# Side-chain changes in a minibinder against a proteasome beta subunit

The target was a proteasome subunit beta type-3-like protein from the obscura subgroup, possibly a single domain of it.

Target sequence: MENSAGGNVLAIKGMNCVVIGTDNAADGNLFRVPVHSRLYCGIEGPESHVSAVRKQMTIRVQQLSGQVTPEVYTQNLSSFLQVSPVPYQVDCIVAGLQPVTRRPYIATVDMLGIINYIDDFVAVGKLRPQLHVNCEALYKRNMKLDDVLETMGNTFFTNTDPEVVKEALVFIIRPCSTAN

Starting binder, 66 residues: MSEKLRKLARKMTDEGVGPEILKEFLKILEEEKDDDYDIQIKLKKEDGEWKVLYLPDPEDLEEEEQ

Co-folded model of the target and the binder:
Amino acid sequence: MENSAGGNVLAIKGMNCVVIGTDNAADGNLFRVPVHSRLYCGIEGPESHVSAVRKQMTIRVQQLSGQVTPEVYTQNLSSFLQVSPVPYQVDCIVAGLQPVTRRPYIATVDMLGIINYIDDFVAVGKLRPQLHVNCEALYKRNMKLDDVLETMGNTFFTNTDPEVVKEALVFIIRPCSTAN
Amino acid sequence: MSEKLRKLARKMTDEGVGPEILKEFLKILEEEKDDDYDIQIKLKKEDGEWKVLYLPDPEDLEEEEQ
């Protein structure tokens, strides 16, 4: 049943920040990666698959002995999806800030474990085509945080069915002020 | 969380606010020192435009009652 899929997820890079949001108000499909305050993962797919992938990635991250950077998380997610005997029908966005440089990071990992690195913005989910049309019309490089948030709001709510996209939960990923 | 941010967050939670109050909140965030807390917001479409709700940490709200 196509209607059991999780919510849409959208991530947008700003000059010194990343914003990631979901039109499914529940926290299940968009979460902070454990043991890292500046890294988030959003997963779109059937609810049972989203839950399973989240649980398994939580376990795997806690078993890592080193720093969990955005690239380390992305590579582990990719490997998990590639080698899992269960074919998880998910599309994932990993968003955060790189350690030391604090540069914005967005990557996608599809159900086959294929990684794509994103320079600007990306959406996953049923409304991806409309969200990309909206975001392409509004996106500009090097936006300040307030412009990124305005872009996200306008992207979710322009020409989208208000009975489908009623609200969005959004996480703001920005560097600590002393690190700037 | 500074007192200024705490007051604004409570107002946003109680009333829901438009883009102007969001810009004020973000400006104060950029000016504030070293608060290492998660920032999440909820966006909602009302009357043809979207609005922002700030969702503060419940523990921060309970501290003010003492």

The site comprised a target strand, Glu167 to Arg174, an adjacent helix bearing Leu145, Leu149 and Phe157, and nearby loops. The binder's first strand paired with the target strand, while its second helix and Trp50 met the target helix. All structures and binding effects here are model predictions, and experiments might show otherwise.

Each variant was made from the baseline, the best design up to that point, and compared with it. Changed residues always belong to the binder.

1. Glu30Asp/Gln40Lys changed a helix residue that grazed target Leu145 and a strand residue lying against target Phe171. The variant was predicted to perform better and became the baseline. Asp30 formed a salt bridge with target Arg174, Lys40 lay across target Leu169 and Phe171, and binder Lys23 gained a salt bridge to target Asp146. Lysine's long hydrocarbon stem may suit that nonpolar surface, although either change could have supplied the gain.

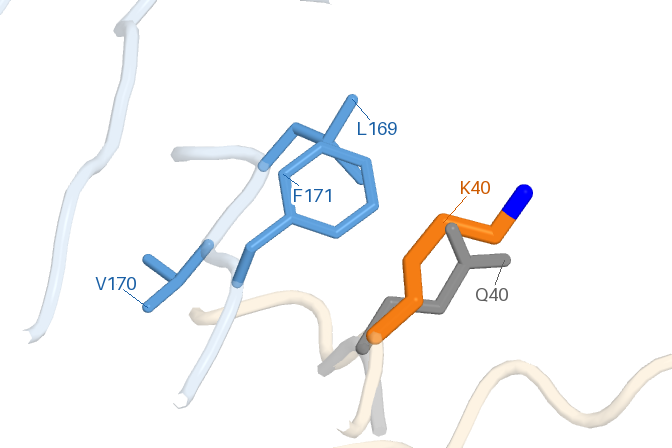
Gln40Lys beside target Leu169, Val170 and Phe171, with the old side chain gray, the new one orange and target residues blue. Each close-up shows one of several predicted models, with close polar atoms joined by dashes; the description keeps to bonds found in a majority of the models.

2. Ile41Gln/Trp50Asp replaced an isoleucine that contacted target Val170 and Ile172, and a tryptophan that covered target Glu150, Gly153 and Phe157 and hydrogen-bonded to Asn154. In the calculation, the variant greatly underperformed the baseline. No reliable binding arrangement emerged. Both changes probably stripped away nonpolar contact, and aspartate could also have been repelled by target Glu150.

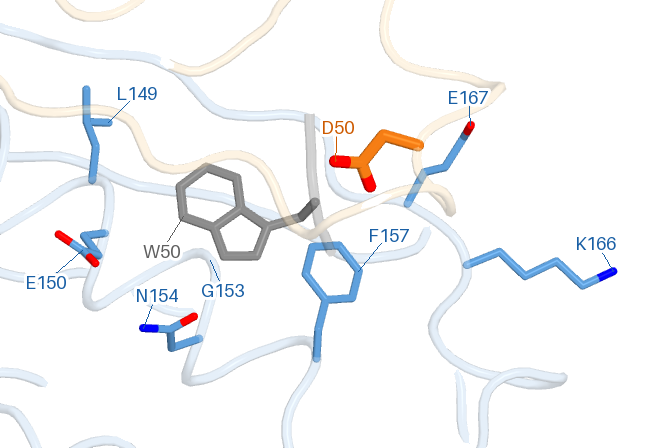
Trp50Asp, overlaid on the baseline pose, near target Glu150, Gly153, Asn154 and Phe157.

3. Asp30Gln/Ile41Lys altered the partner of target Arg174 and the isoleucine resting on target Val170 and Ile172. The variant was expected to bind far less tightly. It could not be placed on the target with confidence. Burying a charge among nonpolar side chains is costly, making Lys41 the likelier cause, though it was not tested alone.

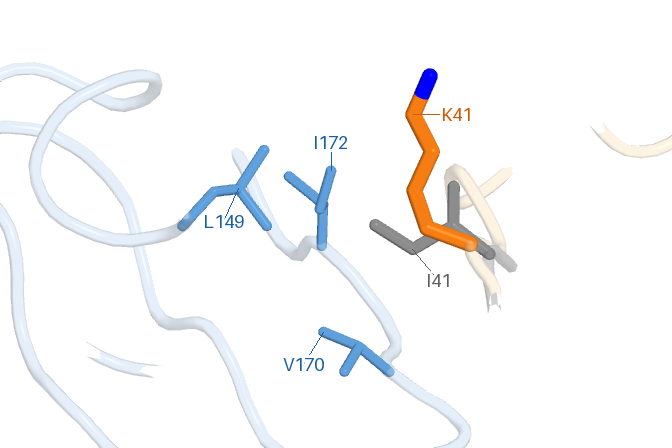
Ile41Lys near target Leu149, Val170 and Ile172.

4. Asp30Asn/Lys44Arg changed the aspartate paired with target Arg174 and a lysine that only brushed target Phe157, Lys166 and Glu167. Introducing these changes left predicted binding about the same, and the baseline was retained. Asn30 made a backbone hydrogen bond with target Ser177, while Arg44 formed a salt bridge with target Glu167. One ion pair may simply have compensated for another.

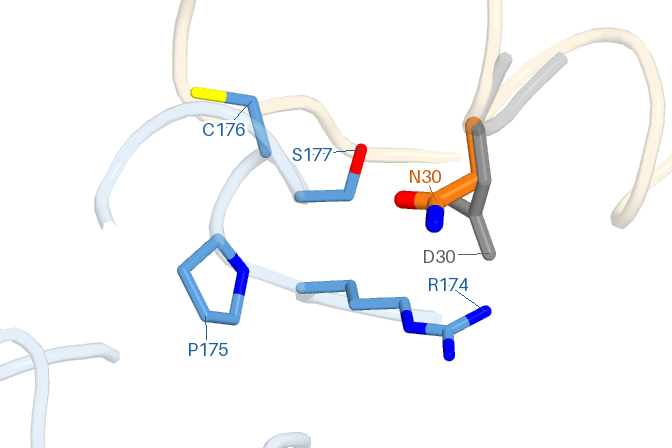
Asp30Asn near target Arg174, Pro175, Cys176 and Ser177.

5. Leu22Ile/Lys44Ala involved two marginal contacts, Leu22 with target Leu149 and Lys44 with target Phe157, Lys166 and Glu167. Modelled binding trailed that of the baseline. Ile22 made no lasting contact, Ala44 remained peripheral, and binder Lys23 lost target Asp146. Isoleucine, which favors helices less than leucine does, may have disturbed the binder's helix, but the contacts did not settle the cause.

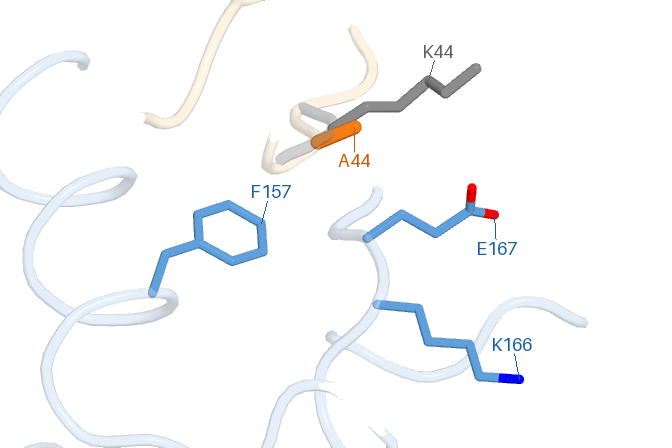
Lys44Ala near target Phe157, Lys166 and Glu167.

6. Asp34Val/Tyr37Met replaced a loop residue that skimmed target Cys176 and a tyrosine that lay against target Arg174 and hydrogen-bonded to it. The predicted result was a binder on par with the baseline, which stayed in place. Val34 grazed target Arg174, Met37 had no persistent partner, and binder Asp36 lost its salt bridge to target Arg102. These contacts at the end of the strand were apparently dispensable.

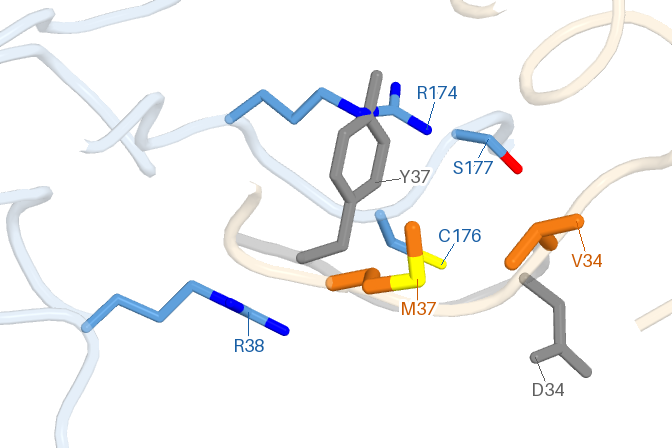
Tyr37Met and Asp34Val near target Arg38, Arg174, Cys176 and Ser177.

7. Leu26Trp/Asp34Leu changed the helix leucine resting on target Leu145 and the loop aspartate near target Cys176. The variant was predicted to perform worse. Trp26 reached target Leu145, Ile172 and Arg174, while Leu34 found no stable partner and binder Asp30 and Asp36 lost contacts. The bulky ring may have displaced its neighbors, so that touching more residues did not mean a better fit.

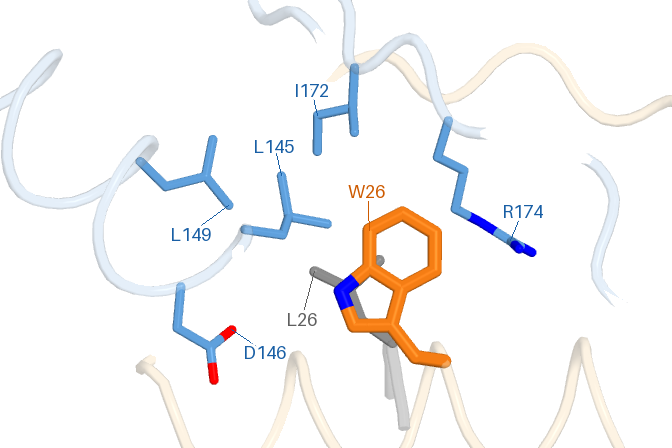
Leu26Trp among target Leu145, Leu149, Ile172 and Arg174.

8. Asp38Phe/Trp50His replaced an aspartate that contacted target Tyr40 and Ile173 and formed a salt bridge with target Arg32, along with the tryptophan over target Gly153 and Phe157. The variant underperformed the baseline in the calculation. Its placement was uncertain. Histidine would cover less of the target helix, and phenylalanine might crowd position 38, but their effects could not be separated.

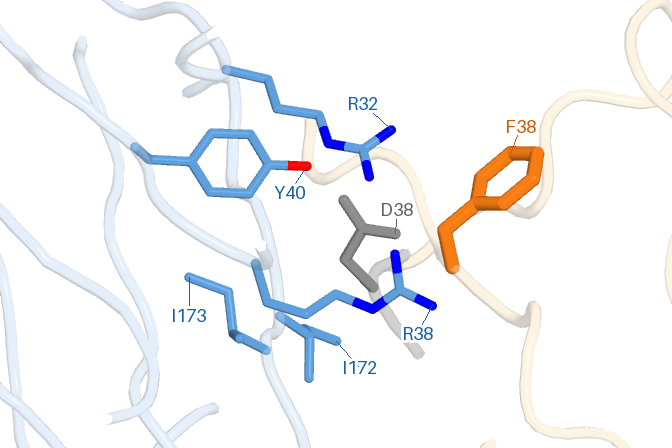
Asp38Phe, overlaid on the baseline pose, near target Arg32, Arg38, Tyr40 and Ile173.

9. Asp38Asn/Ile39Glu changed the partner of target Arg32 and an isoleucine whose backbone paired with target Ile172. Binding was expected to be much weaker. No dependable complex was obtained. Glutamate favors strands less than isoleucine does and would sit beside nonpolar Ile172, so it may have disrupted the pairing; a contribution from Asn38 could not be excluded.

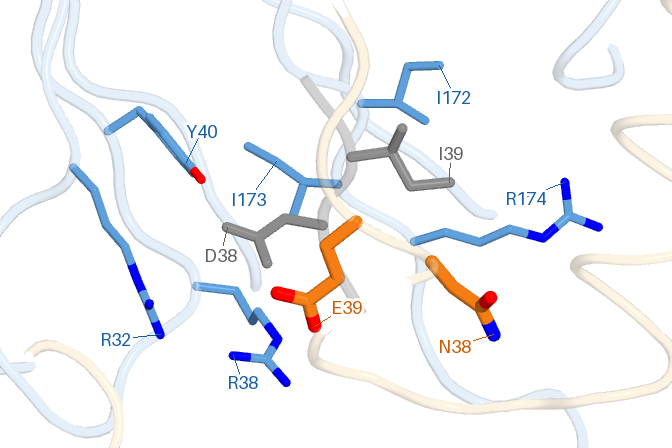
Asp38Asn and Ile39Glu, overlaid on the baseline pose, near target Arg32, Tyr40, Ile172 and Arg174.

10. Asp38Phe/Leu43Tyr altered the aspartate beside target Tyr40 and a leucine that nestled against target Phe157 and Val170 while pairing with the Ala168 backbone. Introducing these changes lowered predicted binding. The position of the binder was again unresolved. Either ring may have been too large for its space, and Phe38 had now appeared in two poorer variants.

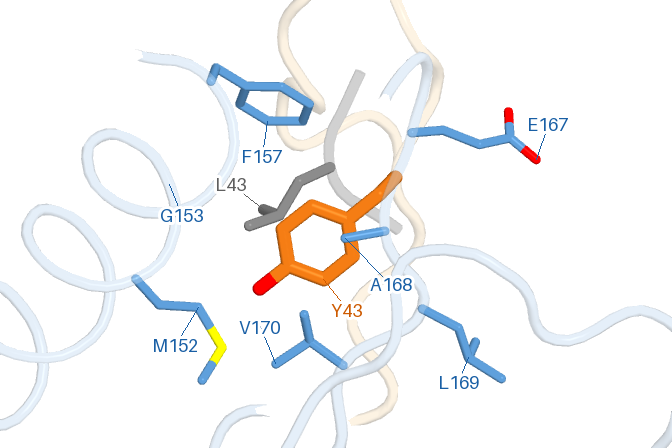
Leu43Tyr, overlaid on the baseline pose, near target Gly153, Phe157, Ala168 and Val170.

11. Leu22Tyr/Tyr37Phe changed the leucine at the edge of target Leu149 and the tyrosine bonded to target Arg174. Computed binding fell short of the baseline's. Tyr22 only skimmed the target helix, Phe37 only skimmed target Arg38, and binder Lys23 lost target Asp146. Because variant 6 had tolerated losing Tyr37, the change at position 22 was the more plausible cause.

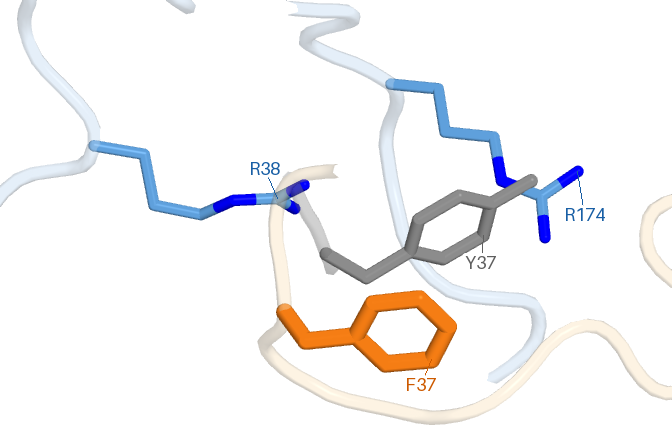
Tyr37Phe near target Arg38 and Arg174.

12. Asp34Met/Asp36Ile replaced two loop aspartates. Asp34 grazed target Cys176, whereas Asp36 contacted target Arg38, Leu97, Pro175 and Cys176 and formed a salt bridge with Arg102. The prediction put the variant level with the baseline, and it was not adopted. Met34 remained marginal, and Ile36 made only a backbone hydrogen bond with target Arg174. The loop could seemingly exchange contacts at little cost.

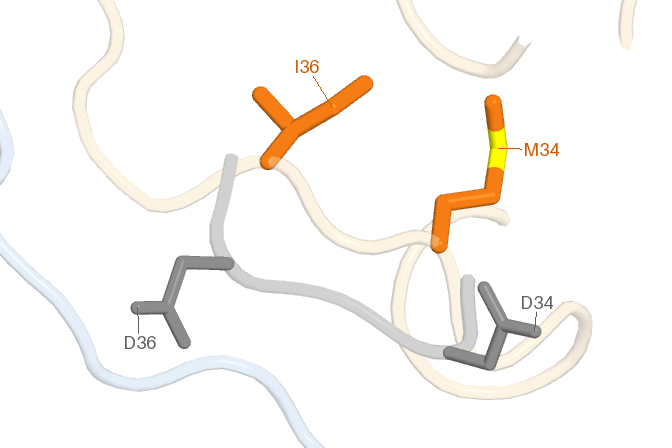
Asp36Ile and Asp34Met, with the old binder overlaid on the new pose and no target residue near enough to draw.

13. Asp30Phe/Tyr37Val changed two residues that both engaged target Arg174. The variant was predicted to perform as well as the baseline, which was kept. Phe30 lay against target Leu145 and Arg174, and Val37 preserved the backbone pairing with Arg174. Nonpolar contact could evidently stand in for the salt bridge.

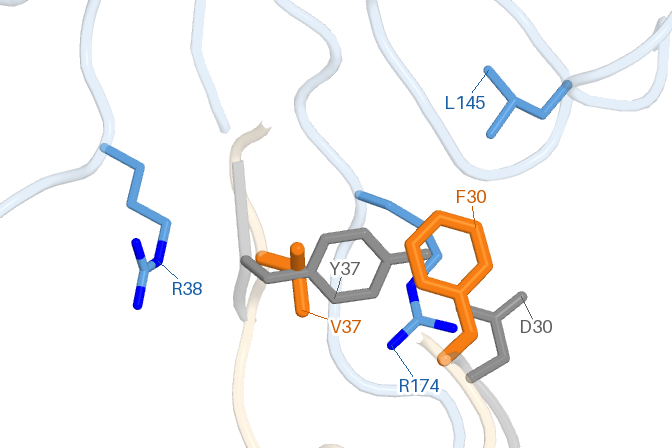
Tyr37Val and Asp30Phe near target Arg38, Leu145 and Arg174.

14. Lys33Ala/Asp38Val replaced a loop lysine that brushed target Cys176 and the aspartate linked to target Arg32, Tyr40 and Ile173. The variant outperformed the baseline in the calculation and replaced it. Ala33 stayed peripheral, but Val38 fitted against target Arg38, Tyr40, Phe171 and Ile173. A compact, strand-favoring side chain probably suited this largely nonpolar patch better than aspartate or bulky phenylalanine, although Ala33 may also have helped.

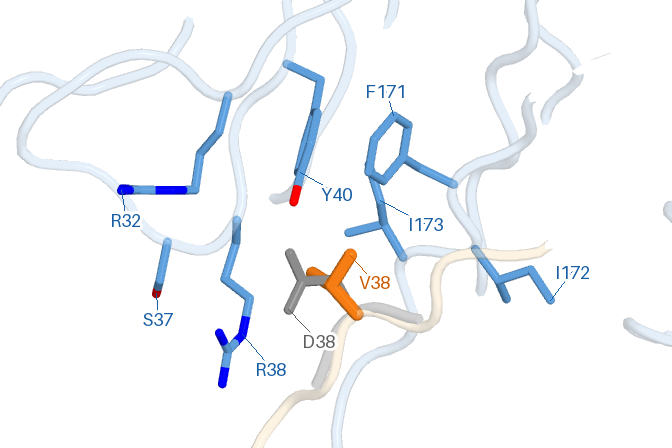
Asp38Val among target Arg32, Arg38, Tyr40, Phe171 and Ile173.

15. Pro19Ile/Lys45Tyr changed a helix proline with no lasting target contact and a lysine that lay against target Phe157 and hydrogen-bonded to its backbone. The variant was expected to bind far more tightly and became the baseline. Ile19 met target Leu149 and Glu150, while Tyr45 contacted target Phe157 and Pro162 and paired with the Lys166 backbone. Binder Lys23 switched its salt bridge from target Asp146 to Glu150. Added nonpolar contact and extended strand pairing plausibly explained the gain, which could not be assigned to either change alone.

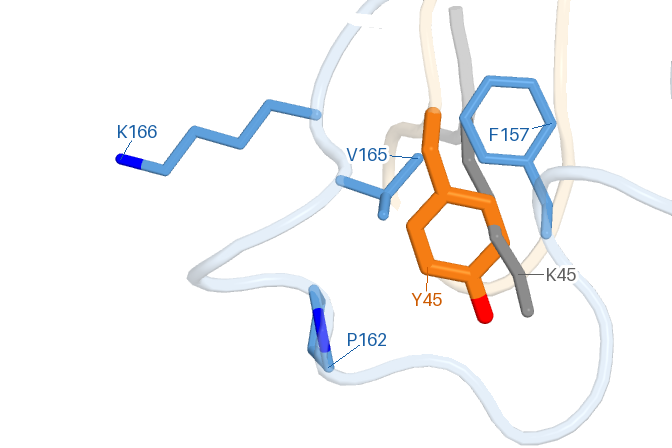
Lys45Tyr near target Phe157, Pro162, Val165 and Lys166.

Variant 15 was the best design overall. It carried Pro19Ile/Glu30Asp/Lys33Ala/Asp38Val/Gln40Lys/Lys45Tyr and was predicted to bind far better than the starting design, with a confidently modelled interface.

Final binder: MSEKLRKLARKMTDEGVGIEILKEFLKILDEEADDDYVIKIKLKYEDGEWKVLYLPDPEDLEEEEQ

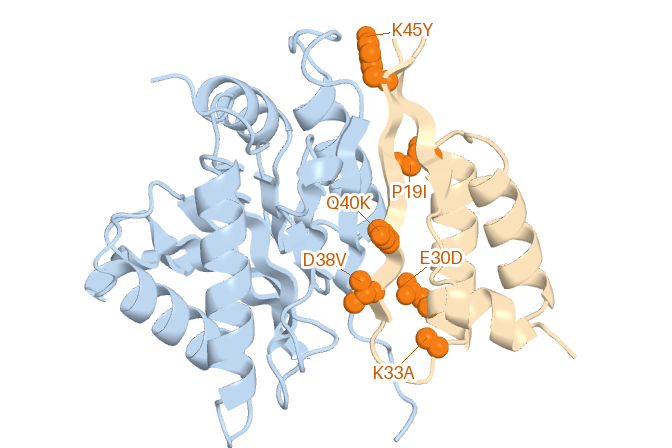
The final complex, with the target pale blue, the binder pale orange and side chains that differ from the start shown as orange spheres.

For this target, the predictions favored a binder strand paired along target Lys166 to Arg174. It carried compact nonpolar side chains at binder positions 38, 39, 41 and 43, lysines at 40 and 42 facing target Phe171 and Glu167 respectively, and tyrosine at 45. The target helix was best covered by binder Trp50 and the aliphatic Ile19, Leu22 and Leu26, with Lys23 beside its acidic residues. Binder positions 30, 34, 36 and 37 tolerated varied chemistry. Since the changes came in pairs, the warnings are inferences: avoid polar or charged residues at binder positions 39 and 41, large rings at 22, 26, 38 and 43, and smaller polar replacements for Trp50.